# Reshaping a nanobody's CDR3 against a yeast UDENN domain protein

The surface this nanobody covers is the edge of a β-strand, together with neighbouring loops and a short stretch of helix. It belongs to a UDENN FLCN/SMCR8-type domain-containing protein from Saccharomycetales yeasts.

Target sequence: MTHMPHHLFCVAHFCELHGPSTLLCTQKQSHVSVWPGSSSASCAACALSLPNGATSVVSETRDCSWVSTKYPTSQQIYTSLMKLVMKCLSVESAADPSKPVFFGDTASGFCLAKVFSLRDVHARGGERKYALMLVSDSESAVVHGWGVAAQYFAEIITLVQRQVEKRRESSLSGGVDPERYLRRSKNVPKSLVELTGDSQIFVKLHRVAAELLADLR

Starting nanobody: QVQLVESGGGLVQAGGSLRLSCAASGFTFTSLDFHWYRQAPGKEREWVAAIESDGGSTHYADSVKGRFTISRDNAKNTVYLQMNSLKPEDTAVYYCNVRAKIETLLSLQYWGQGTQVTVSA

In silico complex, binder last:
């Protein structure tokens, strides 16, 4: 029996030090339970970094609240989610990066996942891997929501990649190549905030995730 | 950085009382919804009470209604939880949670590190 909720959105990444890890989980806000195992991530790259040290962000849509946290609302959900995240971001993935993939089972839950990359000259291979995931306890819920989810995934990827390129262009316009000064920092993890230069990036991701989940109700 | 510091926890016999405090810094107190949560060993963190911004409405979990009272002192940027008629089932780490509205339908949440409350039989 899966502990997975009917709808969960996840952003995950492959950390060069810690491997596959969640960054943000968006779910319908529970009025009762919050899993306190949301200890700090091992490093800043694995952290959900919100303005002024906030640990979560909440939005209202119609008569429902959506919350984004580093970890999902229970340890049981997290255990199942990490099985899906690990499969999605394994080192040996040869999946076509242009299309989402569907996978899962009744024990771990079902998901639609899209792997994408962000450019970073300090990363091994010049890029860092991320995944967007729509997760459910119901196979039909994922299949039914496929088209909507794919559109929101594209919007999120465009948002993040544009912010990364905007930051890179600003750095280069100063006439100094930052890579030359940071050559010895290869394989250092970088957070999404660092890559985009946008302390609000996770708030922006939450907004899109909340709209996605609200559209799937 | 926003900080939330809980205090006032301790050991108390069943039927006794404790008053928890949560001192908030780094944001305007009057725009904040304050919540208390608690977590017993081996259980999920559960909601206990809330007080809305501007000293507005208070709300309580059924398990604590009539025994616990939440209040706030805007001059001190502090929220309190008065806990009376304590039971062994109230034993938990108590956490302060603040929800700061940054837009009409969007809030950021902040958590304290918790204070232990232990109620002996």
């Amino acid at each position: 029996m899966t502990h997975m909720p009917h709808h969960l959105f996840c952003v995950a990444h492959f950390c060069e030090l810690h491997g596959p890890s969640t960054l943000l989980c968006t779910q319908k806000q529970s009025h009762v339970s919050v899993w306190p195992g949301s200890s700090s991530a091992s490093c800043a790259a694995c952290a959900l970094s919100l303005p002024n040290g906030a640990t979560s962000v909440v939005s209202e849509t119609r008569d429902c609240s959506w919350v984004s946290t580093k970890y999902p609302t229970s340890q049981q959900i997290y255990t199942s989610l990490m099985k899906l995240v690990m499969k999605c971001l394994s080192v040996e993935s040869a999946a076509d990066p242009s299309k989402p993939v569907f996978f899962g089972d009744t024990a771990s839950g079902f998901c639609l996942a899209k792997v994408f990359s962000l450019r970073d000259v300090h990363a091994r291979g010049g890029e860092r891997k991320y995944a967007l995931m729509l997760v459910s306890d119901s196979e039909s819920a994922v299949v039914h929501g496929w088209g909507v989810a794919a559109q929101y995934f594209a919007e999120i990827i465009t948002l993040v990649q544009r912010q990364v390129e905007k930051r890179r262009e600003s750095s280069l316009s100063g006439g100094v190549d930052p890579e030359r000064y940071l050559r010895r920092s290869k394989n250092v993890p970088k957070s999404l905030v660092e890559l985009t230069g946008d302390s609000q990036i996770f708030v922006k991701l939450h907004r899109v995730a909340a709209e996605l989940l609200a559209d799937l109700r | 950085q926003v900080q939330l510091v809980e205090s006032g926890g301790g050991l108390v016999q069943a039927g006794g009382s404790l008053r928890l405090s949560c001192a908030a810094s780094g944001f305007t107190f009057t725009s904040l919804d304050f919540h208390w949560y608690r977590q017993a060993p081996g259980k999920e963190r559960e909601w206990v009470a809330a007080i809305e911004s501007d000293g507005g409405s208070t709300h309580y979990a059924d398990s604590v209604k009539g025994r616990f009272t939440i209040s706030r002192d805007n001059a001190k940027n502090t929220v309190y939880l008065q806990m009376n008629s304590l039971k062994p089932e109230d034993t938990a780490v108590y956490y302060c949670n603040v929800r700061a509205k940054i837009e009409t339908l969007l809030s950021l949440q902040y958590w304290g590190q918790g204070t232990q409350v232990t109620v002996s039989a």

Residues are numbered sequentially along each chain, not by an antibody scheme. All structures and binding effects described here are computed, with none measured.

At the start, the nanobody's CDR3 pairs its backbone with the target strand from Thr55 to Glu60. The binder's Glu103 forms a salt bridge with the target's helical Arg207, while its Leu108 and Tyr110 rest on the target loop from Pro51 to Ala54. Each step mutates the parent sequence, meaning the best design so far. Mutations are always in the binder, and lie in CDR3 unless noted.

## Step 1: I102P and L106H

Together, I102P and L106H are predicted to impair binding severely. Ile102 has no steady contact in the parent, whereas Leu106 lies against the target's Val57 and Ser59. The variant finds no reliable pose, perhaps because proline constrains the loop while histidine replaces a nonpolar contact.

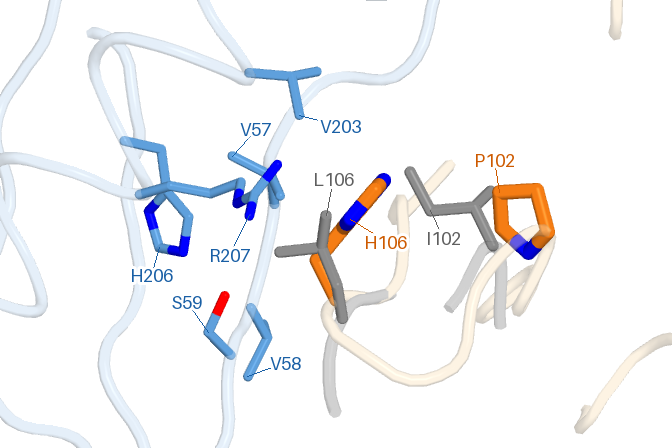
L106H and I102P near the target's Val57, Ser59 and Arg207, with old side chains gray, new ones orange and target residues blue. Dashes in these pictures mark polar contacts in a single prediction; the text goes by what most predictions agree on, which may be fewer bonds.

## Step 2: L106R and S107D

With L106R and S107D, the modelled interaction gets much weaker. The parent's Ser107 pairs backbone to backbone with the target's Val58. Adjacent charges may disturb this strand pairing and Leu106's packing, but the new pose is too uncertain to tell.

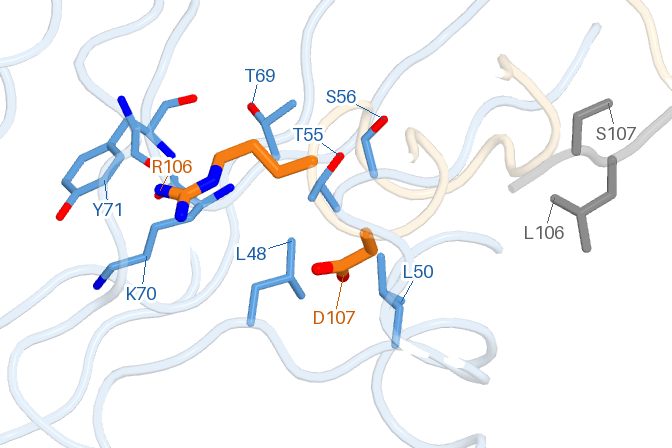
L106R and S107D laid onto the parent's pose, with the target's Leu48, Leu50, Thr55 and Tyr71.

## Step 3: S107G and Y110N

S107G with Y110N is predicted to impair binding greatly. Tyr110 normally covers the target's Asn52, Gly53 and Ala54 and hydrogen-bonds to the Pro51 backbone. Asparagine lacks that broad ring, and glycine may loosen the paired strand. No dependable pose emerges.

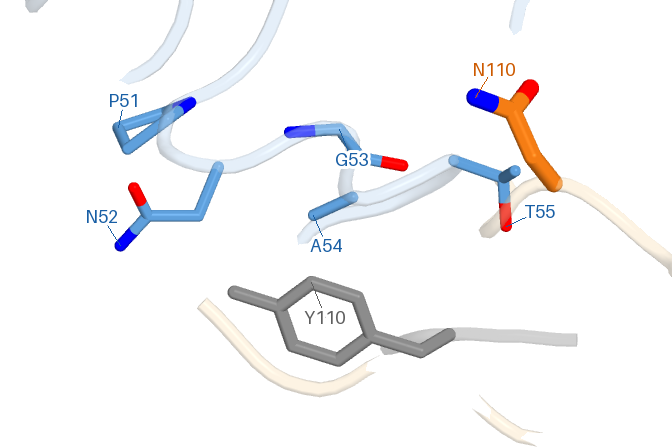
Y110N laid onto the parent's pose, beside target residues Pro51 to Thr55.

## Step 4: L108F and Y110V

The modelled interaction weakens sharply with L108F and Y110V. Leu108 nestles among the target's Pro51, Ala54 and Val57. Phenylalanine may crowd that patch while valine leaves the loop uncovered, although the variant's placement is unresolved.

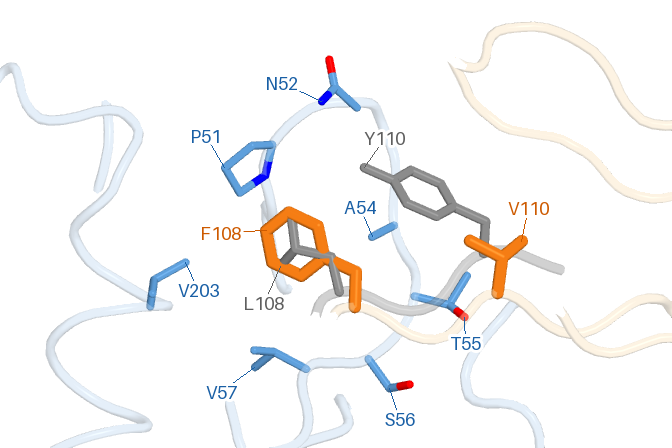
L108F and Y110V near the target's Pro51, Asn52, Ala54 and Val57.

## Step 5: R99T and L106H

R99T plus L106H is predicted to impair binding. Neither residue at 99 touches the target steadily. His106 hydrogen-bonds to the target's Ser59 but loses leucine's contact with Val57, and framework Val2 gains a backbone bond to the target's Asn52. Since histidine permits a pose here, proline probably contributes to the larger loss in step 1.

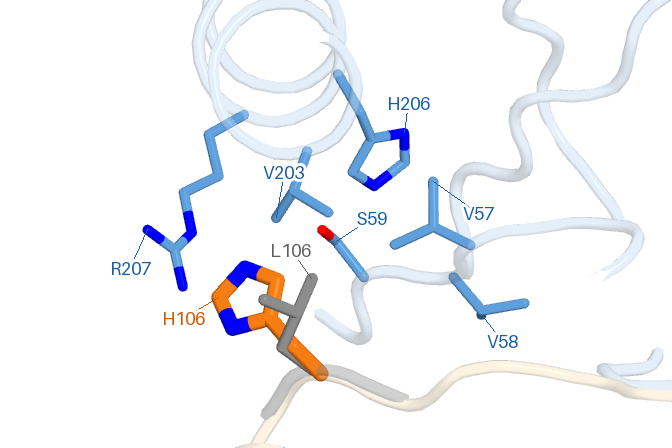
L106H beside the target's Val57, Ser59 and Arg207.

## Step 6: L108S and Y110F

L108S and Y110F make the modelled interaction far weaker, leaving no trustworthy pose. Serine gives up most of leucine's nonpolar surface, and phenylalanine lacks tyrosine's hydroxyl. Either could loosen the hold on the target's Pro51 loop.

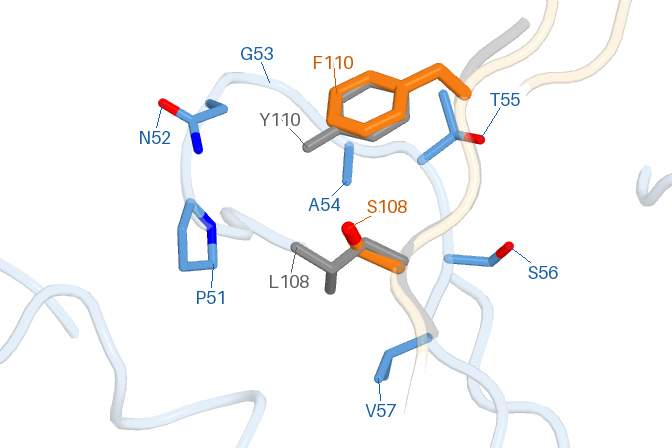
Y110F and L108S along target residues Pro51 to Val57.

## Step 7: T30V, L105K, L106T and S107A

The combination of T30V, L105K, L106T and S107A is predicted to improve binding, and becomes the parent sequence. Position 30, in CDR1, has no steady contact before or after. Lys105 and Ala107 preserve the backbone bonds to the target's Glu60 and Val58. Thr106 trades leucine's packing for a hydrogen bond to the target's Ser59.

Elsewhere, Ile102 now reaches the target's Val203, and Tyr110's hydrogen bond moves from the Pro51 backbone to that of Asn52. Threonine favors β-strands and lysine may suit the acidic Glu60, but no single mutation can be credited.

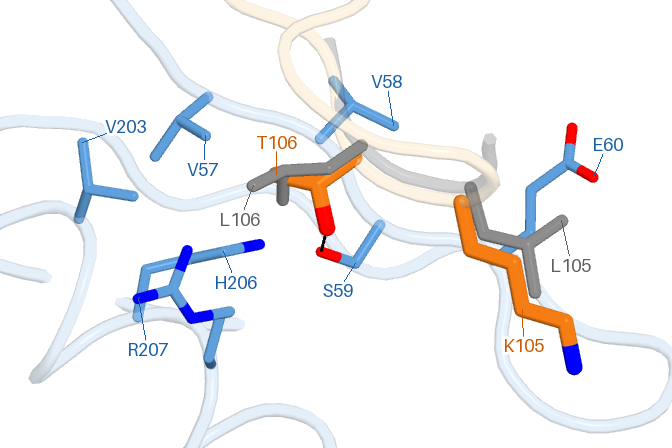
L106T and L105K near the target's Val57, Ser59 and Glu60.

## Step 8: T106Y and L108N

A large impairment of binding is predicted for T106Y with L108N. A bulky ring replaces the small partner of the target's Ser59, and a polar amide replaces the leucine on the nonpolar patch. Both are plausible mismatches, though no firm pose is available to check.

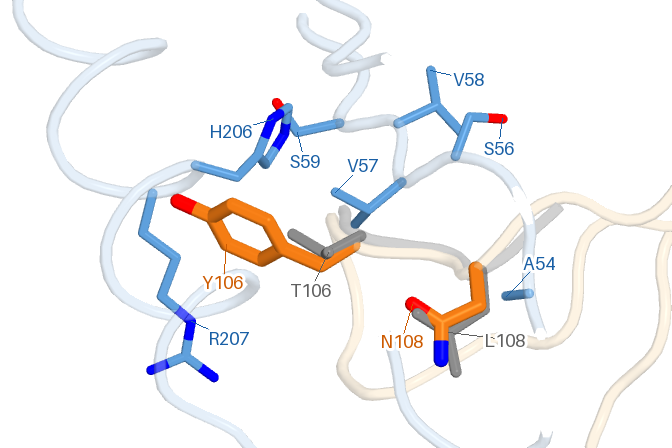
L108N and T106Y near the target's Ala54, Val57 and Ser59.

## Step 9: F29G and R99L

With F29G and R99L, the modelled interaction gets stronger, and both are carried forward. Position 29, in CDR1, makes no steady contact in either form. Arg99 only grazes the target's Gln29, and Leu99 only grazes Val58. Framework Trp111 picks up the target's Val32, but these small changes do not clearly explain the gain.

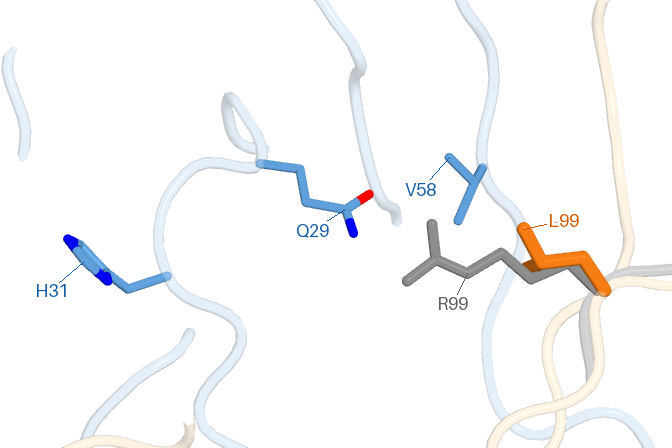
R99L near the target's Gln29, His31 and Val58.

## Step 10: T106V and Y110I

T106V and Y110I are predicted to impair binding heavily. Valine has threonine's shape without its hydroxyl, so it touches the target's Ser59 but cannot hydrogen-bond to it. Ile110 still meets Ala54 but loses the bond to Asn52. The binder's Gln109 and Trp111 also lose packing on Val58 and Val32, respectively. The two missing hydrogen bonds are a likely part of the cost.

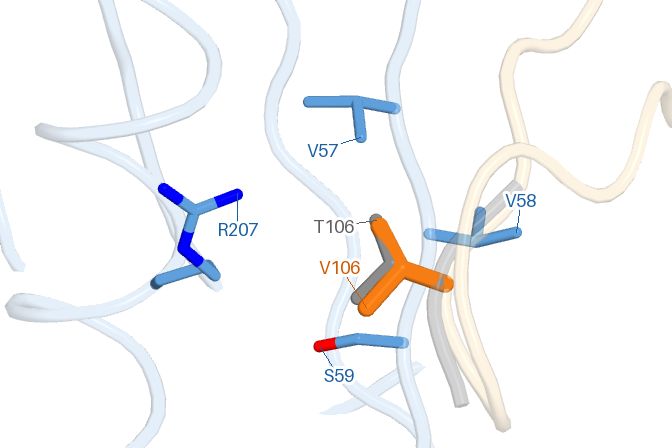
T106V beside the target's Val57, Val58 and Ser59.

## Step 11: I102L and E103D

I102L and E103D strengthen the modelled interaction and join the parent sequence. Leu102 keeps the contact with the target's Val203. The shorter Asp103 retains the Arg207 salt bridge without glutamate's additional packing, and Trp111 leaves Val32. No contact is added, so a better fit against the helix is only a possible explanation.

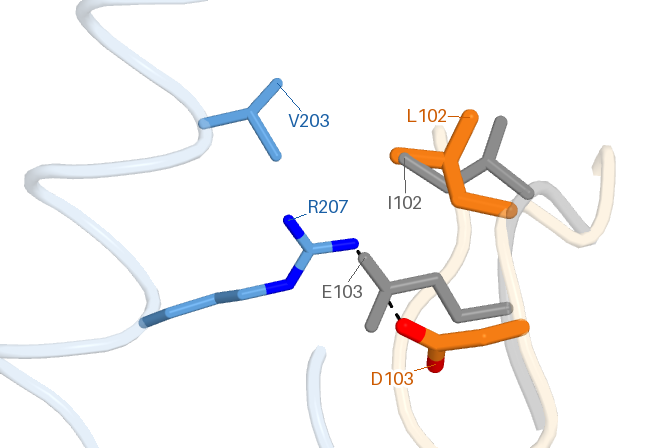
I102L and E103D facing the target's Val203 and Arg207.

## Step 12: L99M, A107V, L108P and Y110M

Binding is predicted to be far poorer with L99M, A107V, L108P and Y110M. Position 99 is peripheral, but the others lie along the target's strand and loop. Proline may distort the binder's strand, and methionine cannot replace tyrosine's bond to Asn52. Without a credible pose, the causes remain inseparable.

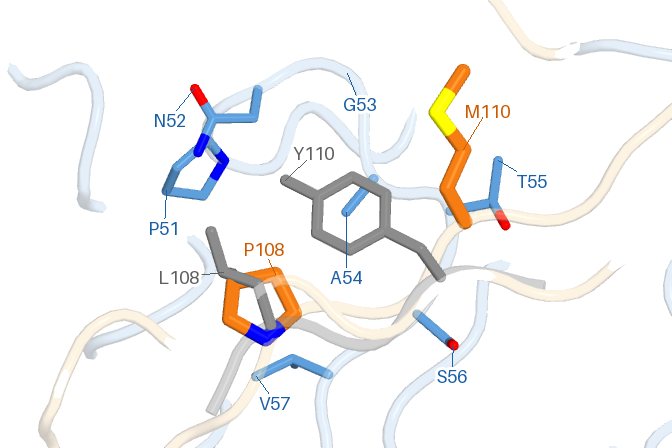
L108P and Y110M along target residues Pro51 to Val57.

## Step 13: D103Q and Q109N

The modelled interaction gets much weaker with D103Q and Q109N. Neutral Gln103 loses the salt bridge and hardly reaches the target's Arg207. Asn109 keeps glutamine's hydrogen bonds to Ser56 but no longer packs against Val58. New bonds to Thr55, and from Thr106 to Arg207, apparently cannot compensate.

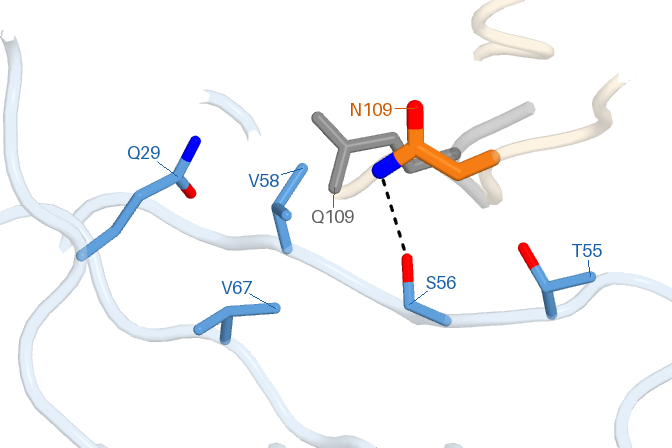
Q109N near the target's Thr55, Ser56 and Val58.

## Step 14: D103E, K105L, T106L and A107S

Restoring four starting residues through D103E, K105L, T106L and A107S is predicted to impair binding. The salt bridge and strand pairing survive. The leucines add packing on the target's Val57, Ser59 and Glu60, but the Ser59 hydrogen bond disappears. This supports the parent's four residues as a group.

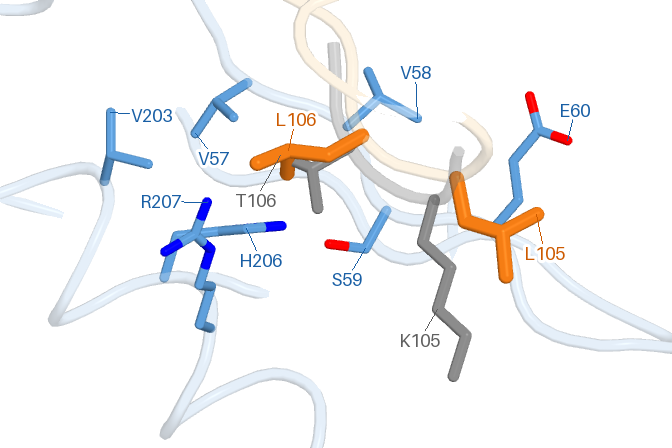
T106L and K105L near the target's Val57, Ser59 and Glu60.

## Step 15: D103W and K105R

D103W with K105R weakens the modelled interaction. Arg105 keeps the backbone bond to the target's Glu60. Trp103 spreads over Val203, Lys204 and Arg207, and framework Glu44 gains a bond to the target's His31. These additions seem not to repay the lost salt bridge.

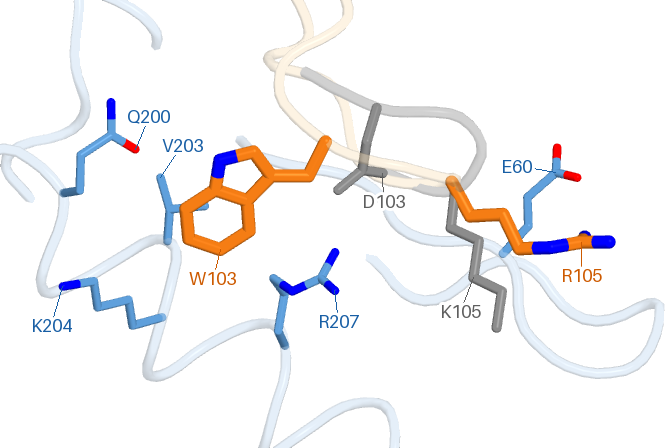
K105R and D103W near the target's Glu60, Val203, Lys204 and Arg207.

## Step 16: D103Y and K105E

D103Y and K105E are predicted to impair binding. Tyr103 rests against the target's Arg207, while Glu105 takes over the salt bridge and stays paired with Glu60. The bridge may be less useful from this position, or the new acid may be repelled by Glu60.

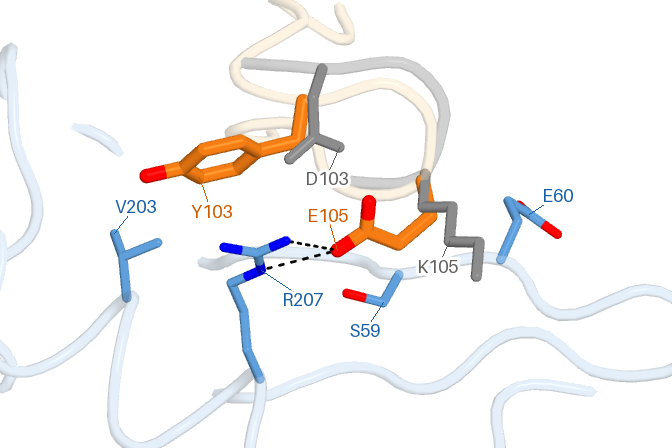
K105E and D103Y near the target's Glu60 and Arg207.

## Step 17: A107F and Q109L

After A107F and Q109L, the modelled interaction is much weaker. Phe107 keeps its backbone bond and adds packing on the target's Glu60. Leu109 still touches Val58 and gains backbone bonding to Thr55, but has no amide side chain to bond with Ser56. That loss, or strain from the new ring, may be responsible.

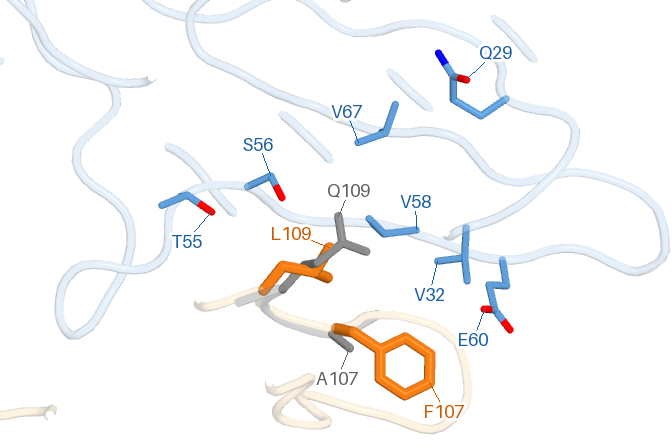
Q109L and A107F near the target's Ser56, Val58 and Glu60.

## Step 18: K105R and L108I

The conservative pair K105R and L108I is predicted to impair binding. Arg105 preserves the pairing with the target's Glu60. Ile108 touches Pro51 and Val57 but misses Ala54, and Tyr110 loses its bond to Asn52. This suggests that the patch is sensitive to side-chain branching, although arginine may also contribute.

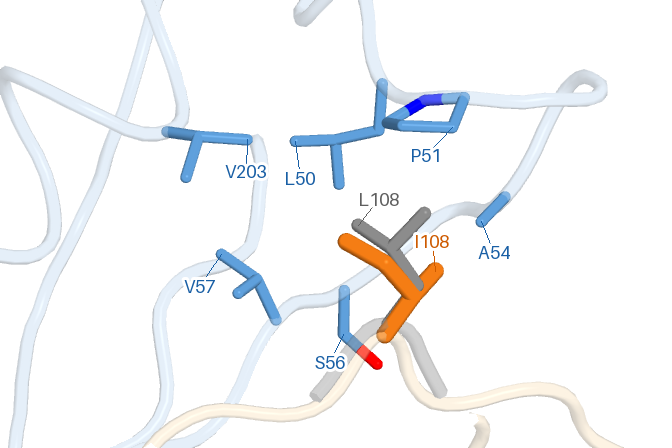
L108I among the target's Pro51, Ala54 and Val57.

## The resulting design

The best design comes from step 11 and carries F29G, T30V, R99L, I102L, E103D, L105K, L106T and S107A. Its interface is confidently modelled, and it is predicted to bind far better than the starting nanobody.

Final nanobody: QVQLVESGGGLVQAGGSLRLSCAASGFTGVSLDFHWYRQAPGKEREWVAAIESDGGSTHYADSVKGRFTISRDNAKNTVYLQMNSLKPEDTAVYYCNVLAKLDTKTALQYWGQGTQVTVSA

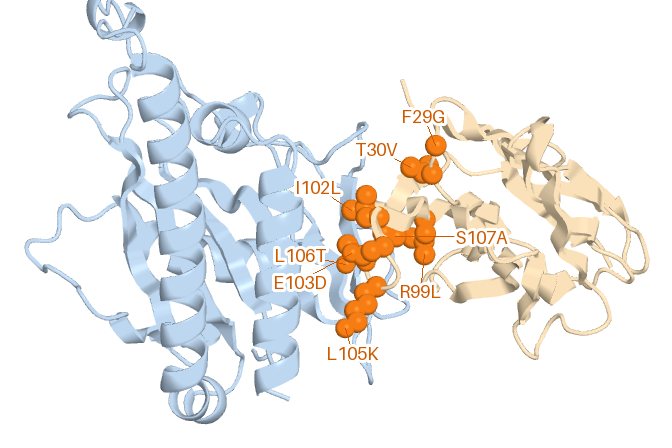
The whole final complex, with the target pale blue, the binder pale orange and side chains that differ from the start as orange spheres.

## What this target wants from a binder

The predictions favor a CDR3 that extends the target's β-sheet, with binder positions 105, 107 and 109 pairing with Glu60, Val58 and Ser56. The preferred side chains are lysine at 105, threonine at 106 to bond with Ser59, a small alanine at 107, and glutamine at 109 to reach both Ser56 and Val58.

At the loop end, they favor Leu108 on the target's Pro51, Ala54 and Val57, and Tyr110 against Asn52 and Ala54. Every variant replacing either residue fares worse in the models. At the helix, they favor a nonpolar residue at 102 against Val203 and an acid at 103 facing Arg207, with leucine and aspartate the best pair tried.

The predictions argue against proline at 102 or 108, polar residues at 108, bulky rings at 106 or 107, and removing the charge at 103. Because every step combines mutations, these single-position preferences are inferences, and extra contacts alone do not reliably signal stronger predicted binding.